# Fitting a Three-Helix Binder to a Greasy Groove Edged with Charge

The target is a DUF1232 domain-containing protein from *Porphyromonas cangingivalis*, and the site considered here poses a mixed chemical problem. Its helices present a greasy surface built from F10, F11, I14, F17, V95, V99 and L102. Around that surface sit acids (D13, D81, D91, D92) and bases (K5, R61, K101). A binder must bury nonpolar side chains against the first group while answering the charges of the second, all from one small scaffold.

Target sequence: MQAQKIKALFFNDIPRFAKYFSETKLFDKLKRVAGKAAGEILLPILRLFYVMKAPTTPIHRKLHIAAALGYFIFPFDFIPDFLAPVLGFADDLVVATTVLKLVSKYCTDEIEMQAQRTRKRLFSCSK

The starting binder is a 64-residue minibinder with three helices, the second of which lies along most of the site.

Starting binder sequence: SVSIDEVKKLVKQAASMLKKARKNGSSKRKIAKLKLLLKILLQEMMENGADEKEIEDVIEIVEQ

Computed backbone of the complex, before any changes:
Amino acid sequence: MQAQKIKALFFNDIPRFAKYFSETKLFDKLKRVAGKAAGEILLPILRLFYVMKAPTTPIHRKLHIAAALGYFIFPFDFIPDFLAPVLGFADDLVVATTVLKLVSKYCTDEIEMQAQRTRKRLFSCSK
Amino acid sequence: SVSIDEVKKLVKQAASMLKKARKNGSSKRKIAKLKLLLKILLQEMMENGADEKEIEDVIEIVEQ
Repeated sequence: MQAQKIKALFFNDIPRFAKYFSETKLFDKLKRVAGKAAGEILLPILRLFYVMKAPTTPIHRKLHIAAALGYFIFPFDFIPDFLAPVLGFADDLVVATTVLKLVSKYCTDEIEMQAQRTRKRLFSCSK
Repeated sequence: SVSIDEVKKLVKQAASMLKKARKNGSSKRKIAKLKLLLKILLQEMMENGADEKEIEDVIEIVEQ
């Protein structure tokens, strides 16, 4: 009983940050990022988004992705501006690429094509 | 799917990043993100049969 309660509390962050996922807030943030030098994060984030949307992706993987994306768009994003913009996405990129490795078998060629097309559209809009 | 050995490699990488972030006095936000990543990876380890000592070692790293 005690060990089971400790494990539940320990993993509570996963569903908690998954609750912060919002497609609208995700794309609002991606549009802001697309106009900056740190655009490297766009493709990993878009791949995760499309893997999460795919019906073939198991629910527990969708939860992991939603938590990672929820943290990326977390409403209290407190990034020290004096450290330069590139430092503000380094940890997000590591999280995104690591979670992407866990779900890589669900990232089909079609999902990759969708991610690339959306990235191009975001860059076009950002000029 | 990724193998348990690959998951353990990702755990080691994320744990090293968390230890460096703590040593460097990184922001609470960066530490929380690395903790979240380790928790996701730990769930994967547990689902793939990691033994109890390996699981406890990761929990200790996260809770430091």

Each trial altered one or two binder residues in the best design so far, called the incumbent. A change was carried forward only if the new design was predicted to bind better. Every structure and outcome below was computed, and none has been checked at the bench.

## The second helix beside F10, D13 and H64

The first trial combined K to A at position 28 with K to S at position 39, both on the binder's second helix. In simulations of the complex with the target, this variant was predicted to bind more favorably than the starting design, so it became the incumbent. K39 had paired with the target's D13 and hydrogen-bonded to the backbone of F10. S39 kept the backbone bond and rested on F10 and I14, while the binder's K35 took over the salt bridge to D13. Position 28 went from no steady contact to a light touch on F76. Some first-helix contacts, from L10 and M17, disappeared. A plausible reading is that a small polar side chain suited the crowded spot at 39 once another lysine could serve D13, but the two changes were not separated.

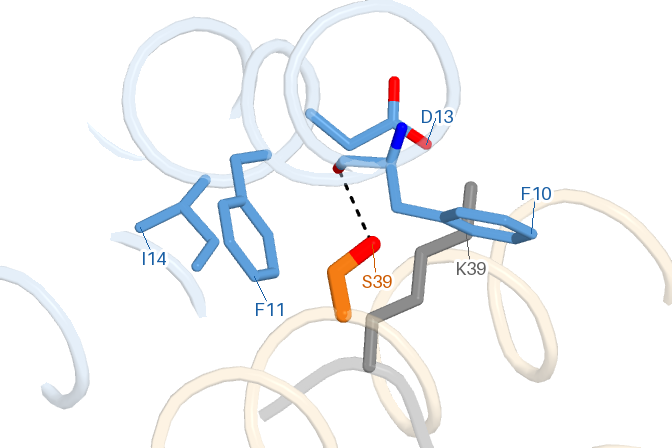
The K to S change at position 39, with the old side chain in gray, the new one in orange and the target's F10, F11, D13 and I14 in blue. Only one of the repeated predictions is pictured each time, with dashes for its possible hydrogen bonds; the text counts only contacts that most of the models share.

The next trial was Q to S at position 43, also on the second helix. Once this change was introduced, the binder became neither a tighter nor a weaker binder by prediction, and the incumbent stayed. Q43 had lain against the target's F11 and hydrogen-bonded to H64; S43 kept the bond but lost the F11 contact. The surface given up was small, which may be why so little changed.

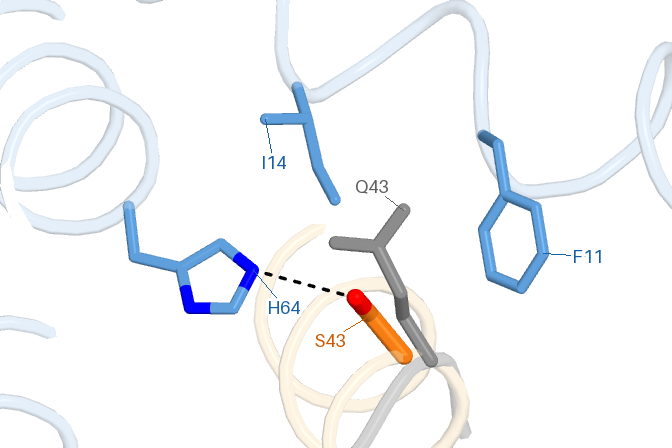
The Q to S change at position 43, near the target's F11, I14 and H64.

Then came K to Y at position 35 together with I to V at position 40. Binding was evaluated computationally for this pair, which was predicted to hurt binding badly, and the incumbent stayed. K35 had bridged to the target's D13 and hydrogen-bonded to the backbone of L9; Y35 kept only its contact with F10. At position 40, I had filled space against I14, H64 and V99, whereas the shorter V reached only I14. Lost charge pairing and lost nonpolar contact could both have contributed, in proportions this trial cannot reveal.

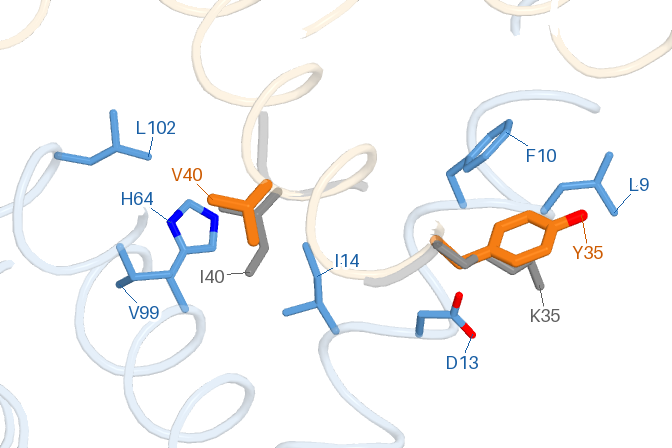
The K to Y change at position 35 and the I to V change at position 40, with the target's L9, F10, D13, I14, H64, V99 and L102.

## The chain start, the helix ends and the third helix

V to P at position 2 altered the loop that opens the binder chain. In simulations of the complex with the target, the variant was predicted to bind about as favorably as the incumbent, which was kept. V2 had touched the target's K101 and L102, and P2 held on to L102 alone. Both side chains are small and nonpolar, which may be why the swap mattered little.

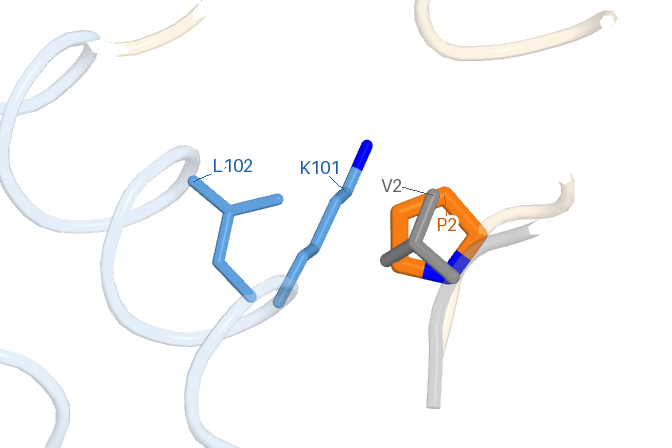
The V to P change at position 2, beside the target's K101 and L102.

The following trial joined L to I at position 18, on the first helix, with A to N at position 28, on the second. Once both were introduced, the binder became a weaker binder by prediction, and the incumbent stayed. L18 had only grazed the target's F10 and A28 only grazed F76; both light touches vanished. Such small losses do not convincingly explain the result.

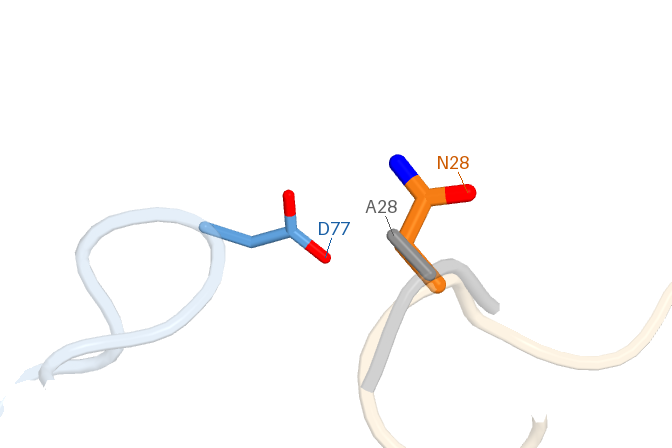
The A to N change at position 28, with the target's D77.

S to I at position 1, in the opening loop, was tried with I to M at position 40, on the second helix. Binding was evaluated computationally for the pair, which was predicted to hurt binding severely, so the incumbent stayed. S1 had made slight contact with the target's S104, while I40 had sat against I14, H64 and V99. In the new model neither replacement side chain settled into a position that could be trusted. The longer, more flexible M may have fitted the space at 40 poorly, though the change at position 1 clouds that inference.

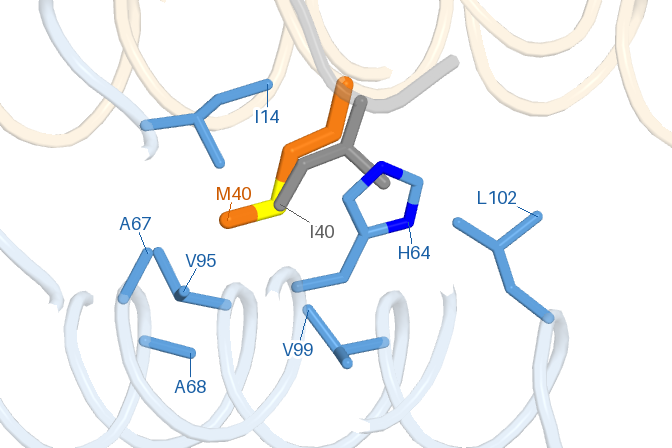
The I to M change at position 40, among the target's I14, H64, A67, A68, V95, V99 and L102.

On the third helix, I to F was tried at position 55. In simulations of the complex with the target, the variant was predicted to bind about as favorably as the incumbent, which remained in place. I55 had met the target's I6; F55 met I6 and also Q2 and A3, and the neighboring E52 and M46 gained contacts there too. The larger ring evidently found more surface, but the contacts do not show why this brought no predicted gain.

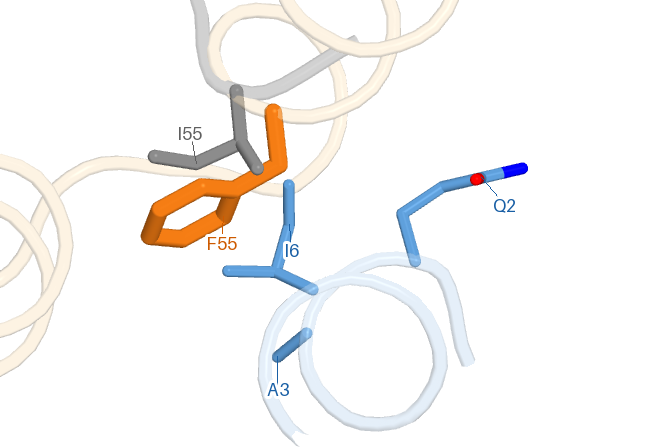
The I to F change at position 55, against the target's Q2, A3 and I6.

## The nonpolar core of the second helix

R to H at position 29 was paired with L to K at position 42. Once both were introduced, the binder became a weaker binder by prediction, and the incumbent stayed. R29 had formed a salt bridge with the target's D92 and lain on F76; H29 gave up the bridge, kept F76 and added contacts with Y71. L42 had lightly touched I6, F10 and F11, and K42 pressed against the two phenylalanines. The salt bridge between the binder's K35 and the target's D13 was also lost. One possible cost was placing a charge at 42 amid nonpolar neighbors, but the trial does not isolate it.

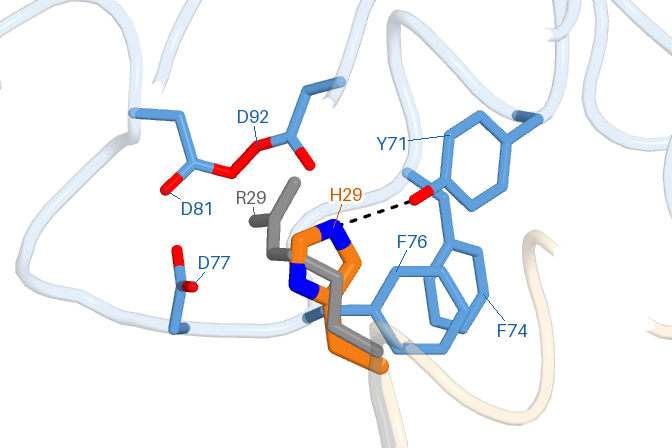
The R to H change at position 29, with the target's Y71, F74, F76, D77, D81 and D92.

Next, L to F at position 41 was combined with L to E at position 42. Binding was evaluated computationally for the two together, which were predicted to hurt binding badly; the incumbent stayed. F41 kept the contact L41 had with the target's T98 and added L102. E42, by contrast, retained only a faint touch on F10, and K35 again lost its bridge to D13. An acid among greasy residues is the likelier problem, although the bulkier ring at 41 cannot be cleared.

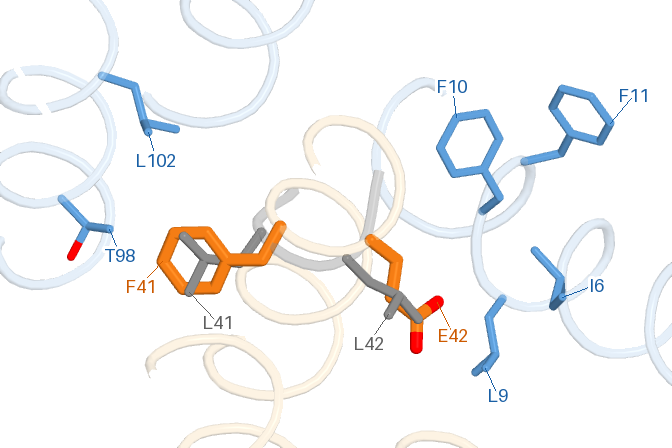
The L to F change at position 41 and the L to E change at position 42, with the target's I6, L9, F10, F11, T98 and L102.

L to I at position 37 was then tried alongside I to Q at position 40. In simulations of the complex with the target, the variant was predicted to bind far less favorably than the incumbent, which was kept. L37 had rested on the target's T98, and I40 on I14, H64 and V99; neither new side chain was placed with confidence. Q is polar and would be poorly matched to I14 and V99, a reasonable inference that the shared trial leaves unproven.

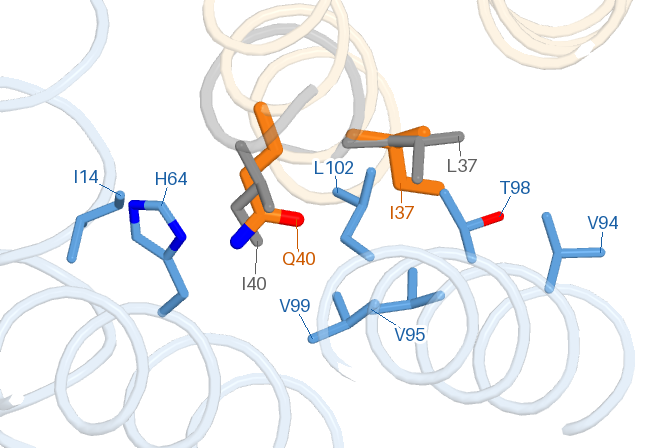
The L to I change at position 37 and the I to Q change at position 40, near the target's I14, H64, V94, V95, T98, V99 and L102.

## The rim near Y71, D91 and R61

L to Y at position 34 was tested alone, on the second helix. Once it was introduced, the binder became a tighter binder by prediction and the new incumbent. L34 had made no steady contact, and Y34 only brushed the target's D91. Nearby, R29 gained a backbone hydrogen bond to Y71 and a side-chain bond to the backbone of F74. Y may suit this polar rim better than L because it carries a hydroxyl, but so light a contact leaves much unexplained.

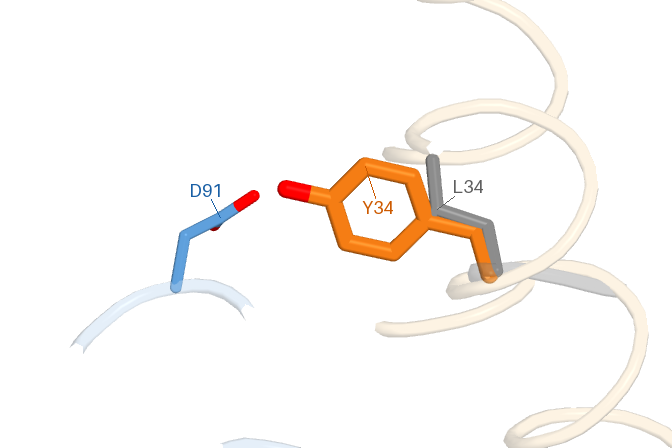
The L to Y change at position 34, beside the target's D91.

R to H at position 29 returned, now with E to D at position 44. Binding was evaluated computationally for the pair, which was predicted neither to help nor to hurt, so the incumbent stayed. H29 again lost the bridge to the target's D92, and with it the bond to the F74 backbone, but it bonded to Y71 and kept contact with Y71 and F76. D44, still acidic, preserved E44's salt bridge with R61 and its contact with L102. Those surviving contacts may account for the tie.

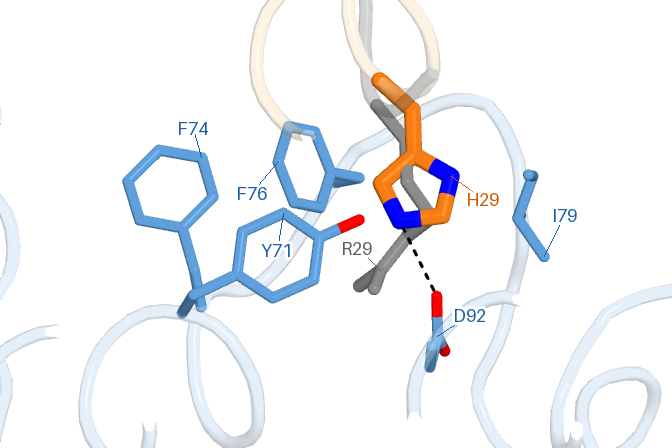
The R to H change at position 29, with the target's Y71, F74, F76, I79 and D92.

Q to S at position 43 was next joined to E to D at position 44. In simulations of the complex with the target, the variant was predicted to bind about as favorably as the incumbent, which was retained. S43 kept both the F11 contact and the H64 hydrogen bond of Q43, and D44 again kept R61 and L102. With the local polarity and charge preserved, little change is unsurprising.

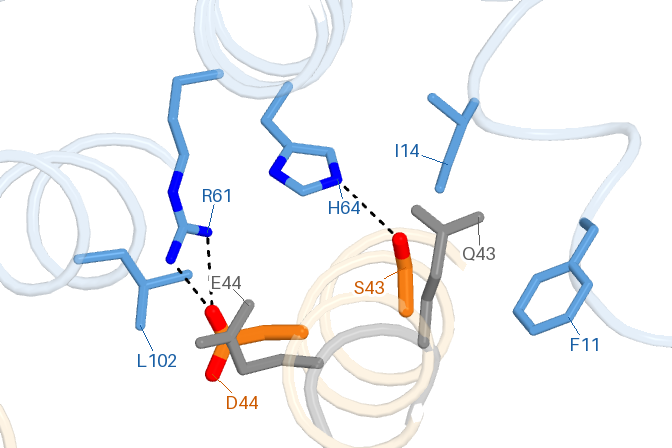
The Q to S change at position 43 and the E to D change at position 44, with the target's F11, I14, R61, H64 and L102.

K to A at position 33 was then combined with Q to S at position 43. Once both were introduced, the binder became neither a tighter nor a weaker binder by prediction, and the incumbent stayed. K33 had bridged to the target's D91 and lain on Y71; A33 kept only Y71. S43 held F11 but this time lost H64. Y34 picked up V94, which may have offset part of the loss, so the salt bridge to D91 did not appear indispensable in this setting.

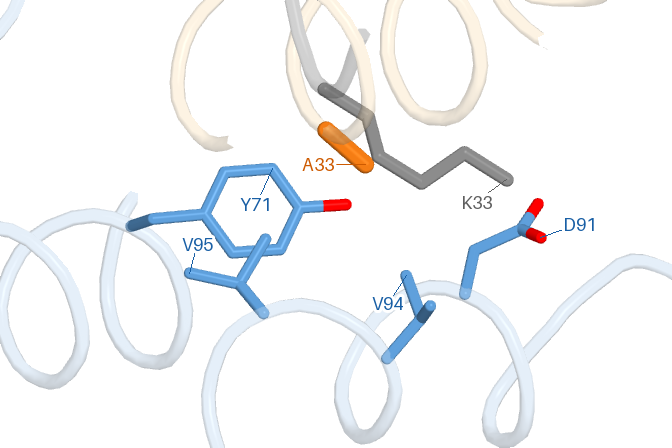
The K to A change at position 33, facing the target's Y71, D91, V94 and V95.

## The face toward V94 and V95, and the R61 corner

L to I at position 37 reappeared with E to K at position 52, on the third helix. Binding was evaluated computationally for the pair, which was predicted neither to help nor to hurt; the incumbent stayed. L37 had touched the target's T98, while I37 turned to V94 and V95. E52 lost its contact with M1. Exchanging one nonpolar contact for others may explain why position 37 accepted the swap.

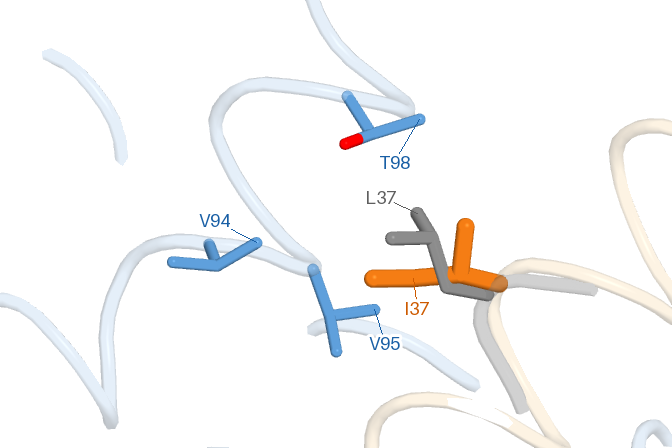
The L to I change at position 37, with the target's V94, V95 and T98.

L to I at position 37 was next paired with E to Y at position 44. In simulations of the complex with the target, the variant was predicted to bind more favorably than the incumbent and replaced it. I37 again met V94 and V95. E44 had bridged to the target's R61 and touched L102; Y44 lay against both, while the binder's E47 formed a new salt bridge with R61. An aromatic ring can contact both residues while a neighboring acid answers the charge. The earlier tie containing the same change at 37 hints that Y44 mattered, without proving it.

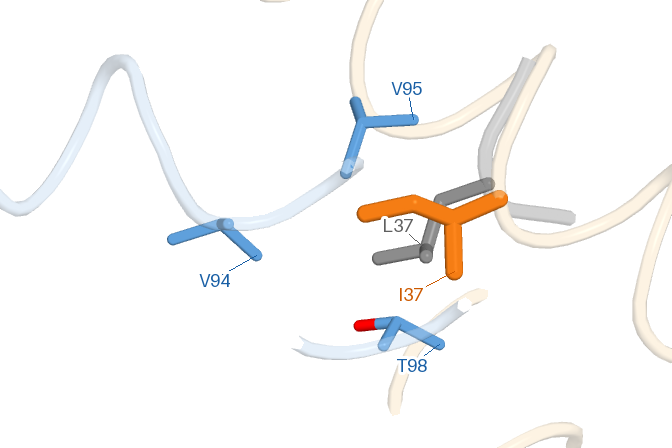
The L to I change at position 37, shown with the target's V94, V95 and T98.

S to N at position 1 was tried with K to P at position 33. Once both were introduced, the binder became a weaker binder by prediction, and the incumbent stayed. N1 kept a light touch on the target's S104 but lost K105. P33 kept Y71 while losing D91 and V95, and the backbone bond from R29 to Y71 disappeared. Because proline disrupts helices, its effect on the backbone is a likelier cause than the missing charge alone, given how A fared at 33.

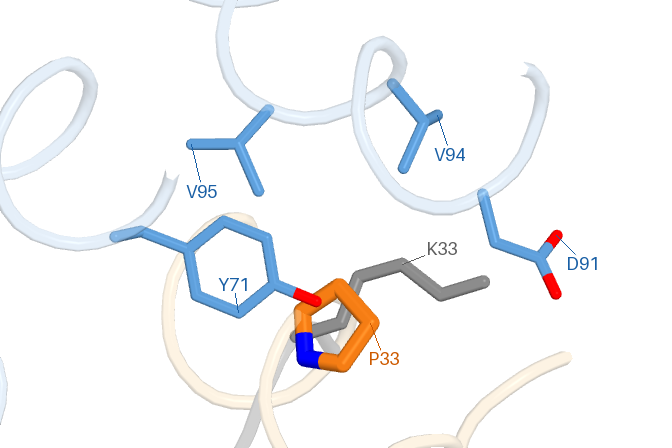
The K to P change at position 33, near the target's Y71, D91, V94 and V95.

The overall best design was therefore the one carrying A28, Y34, I37, S39 and Y44, predicted to bind far better than the starting binder.

Final binder sequence: SVSIDEVKKLVKQAASMLKKARKNGSSARKIAKYKLILSILLQYMMENGADEKEIEDVIEIVEQ

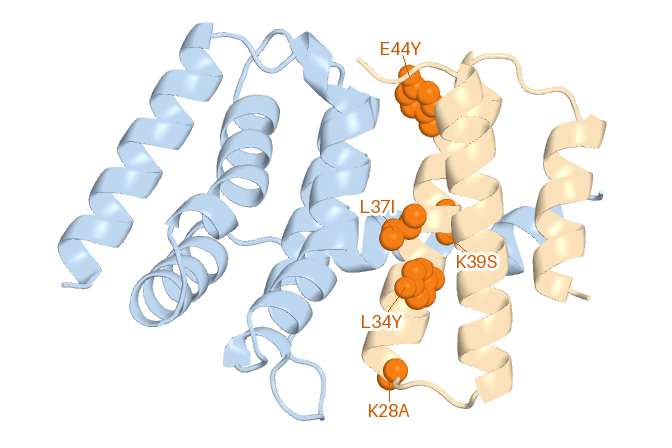
The whole final complex, with the target in pale blue, the binder in pale orange and the side chains that differ from the start as orange spheres.

## What this target wants from a binder

The predictions favor a second helix that does most of the work. Its nonpolar positions, L36, I37, I40, L41 and L42, cover the target's I14, F17, V94, V95, V99 and L102, with F10 at one end. Position 40 looks the most demanding: V, M and Q all accompanied large predicted losses, though never as lone changes, so I is the safest choice there. Position 42 favors a nonpolar side chain, since both K and E appeared in designs predicted to be weaker, again with partners. Position 37 tolerates I, apart from the trial it shared with Q40.

Around that core, the predictions favor matched charge with some slack. K35 facing D13 is worth keeping, though its only replacement came with a change at 40. R29 and K33 face acids, yet H29 tied in one pairing and lost in another, and A33 tied; P33 is best avoided. Near R61, Y44 beside E47 looks favorable, and S39 suits the F10 backbone, though each arrived with a second change. Y34 has the clearest support, having been tested alone. Positions 2, 43 and 55 appear permissive. The main things to avoid are charged or polar groups within the greasy core, poorly fitting side chains at 40 and helix-breaking residues in the second helix.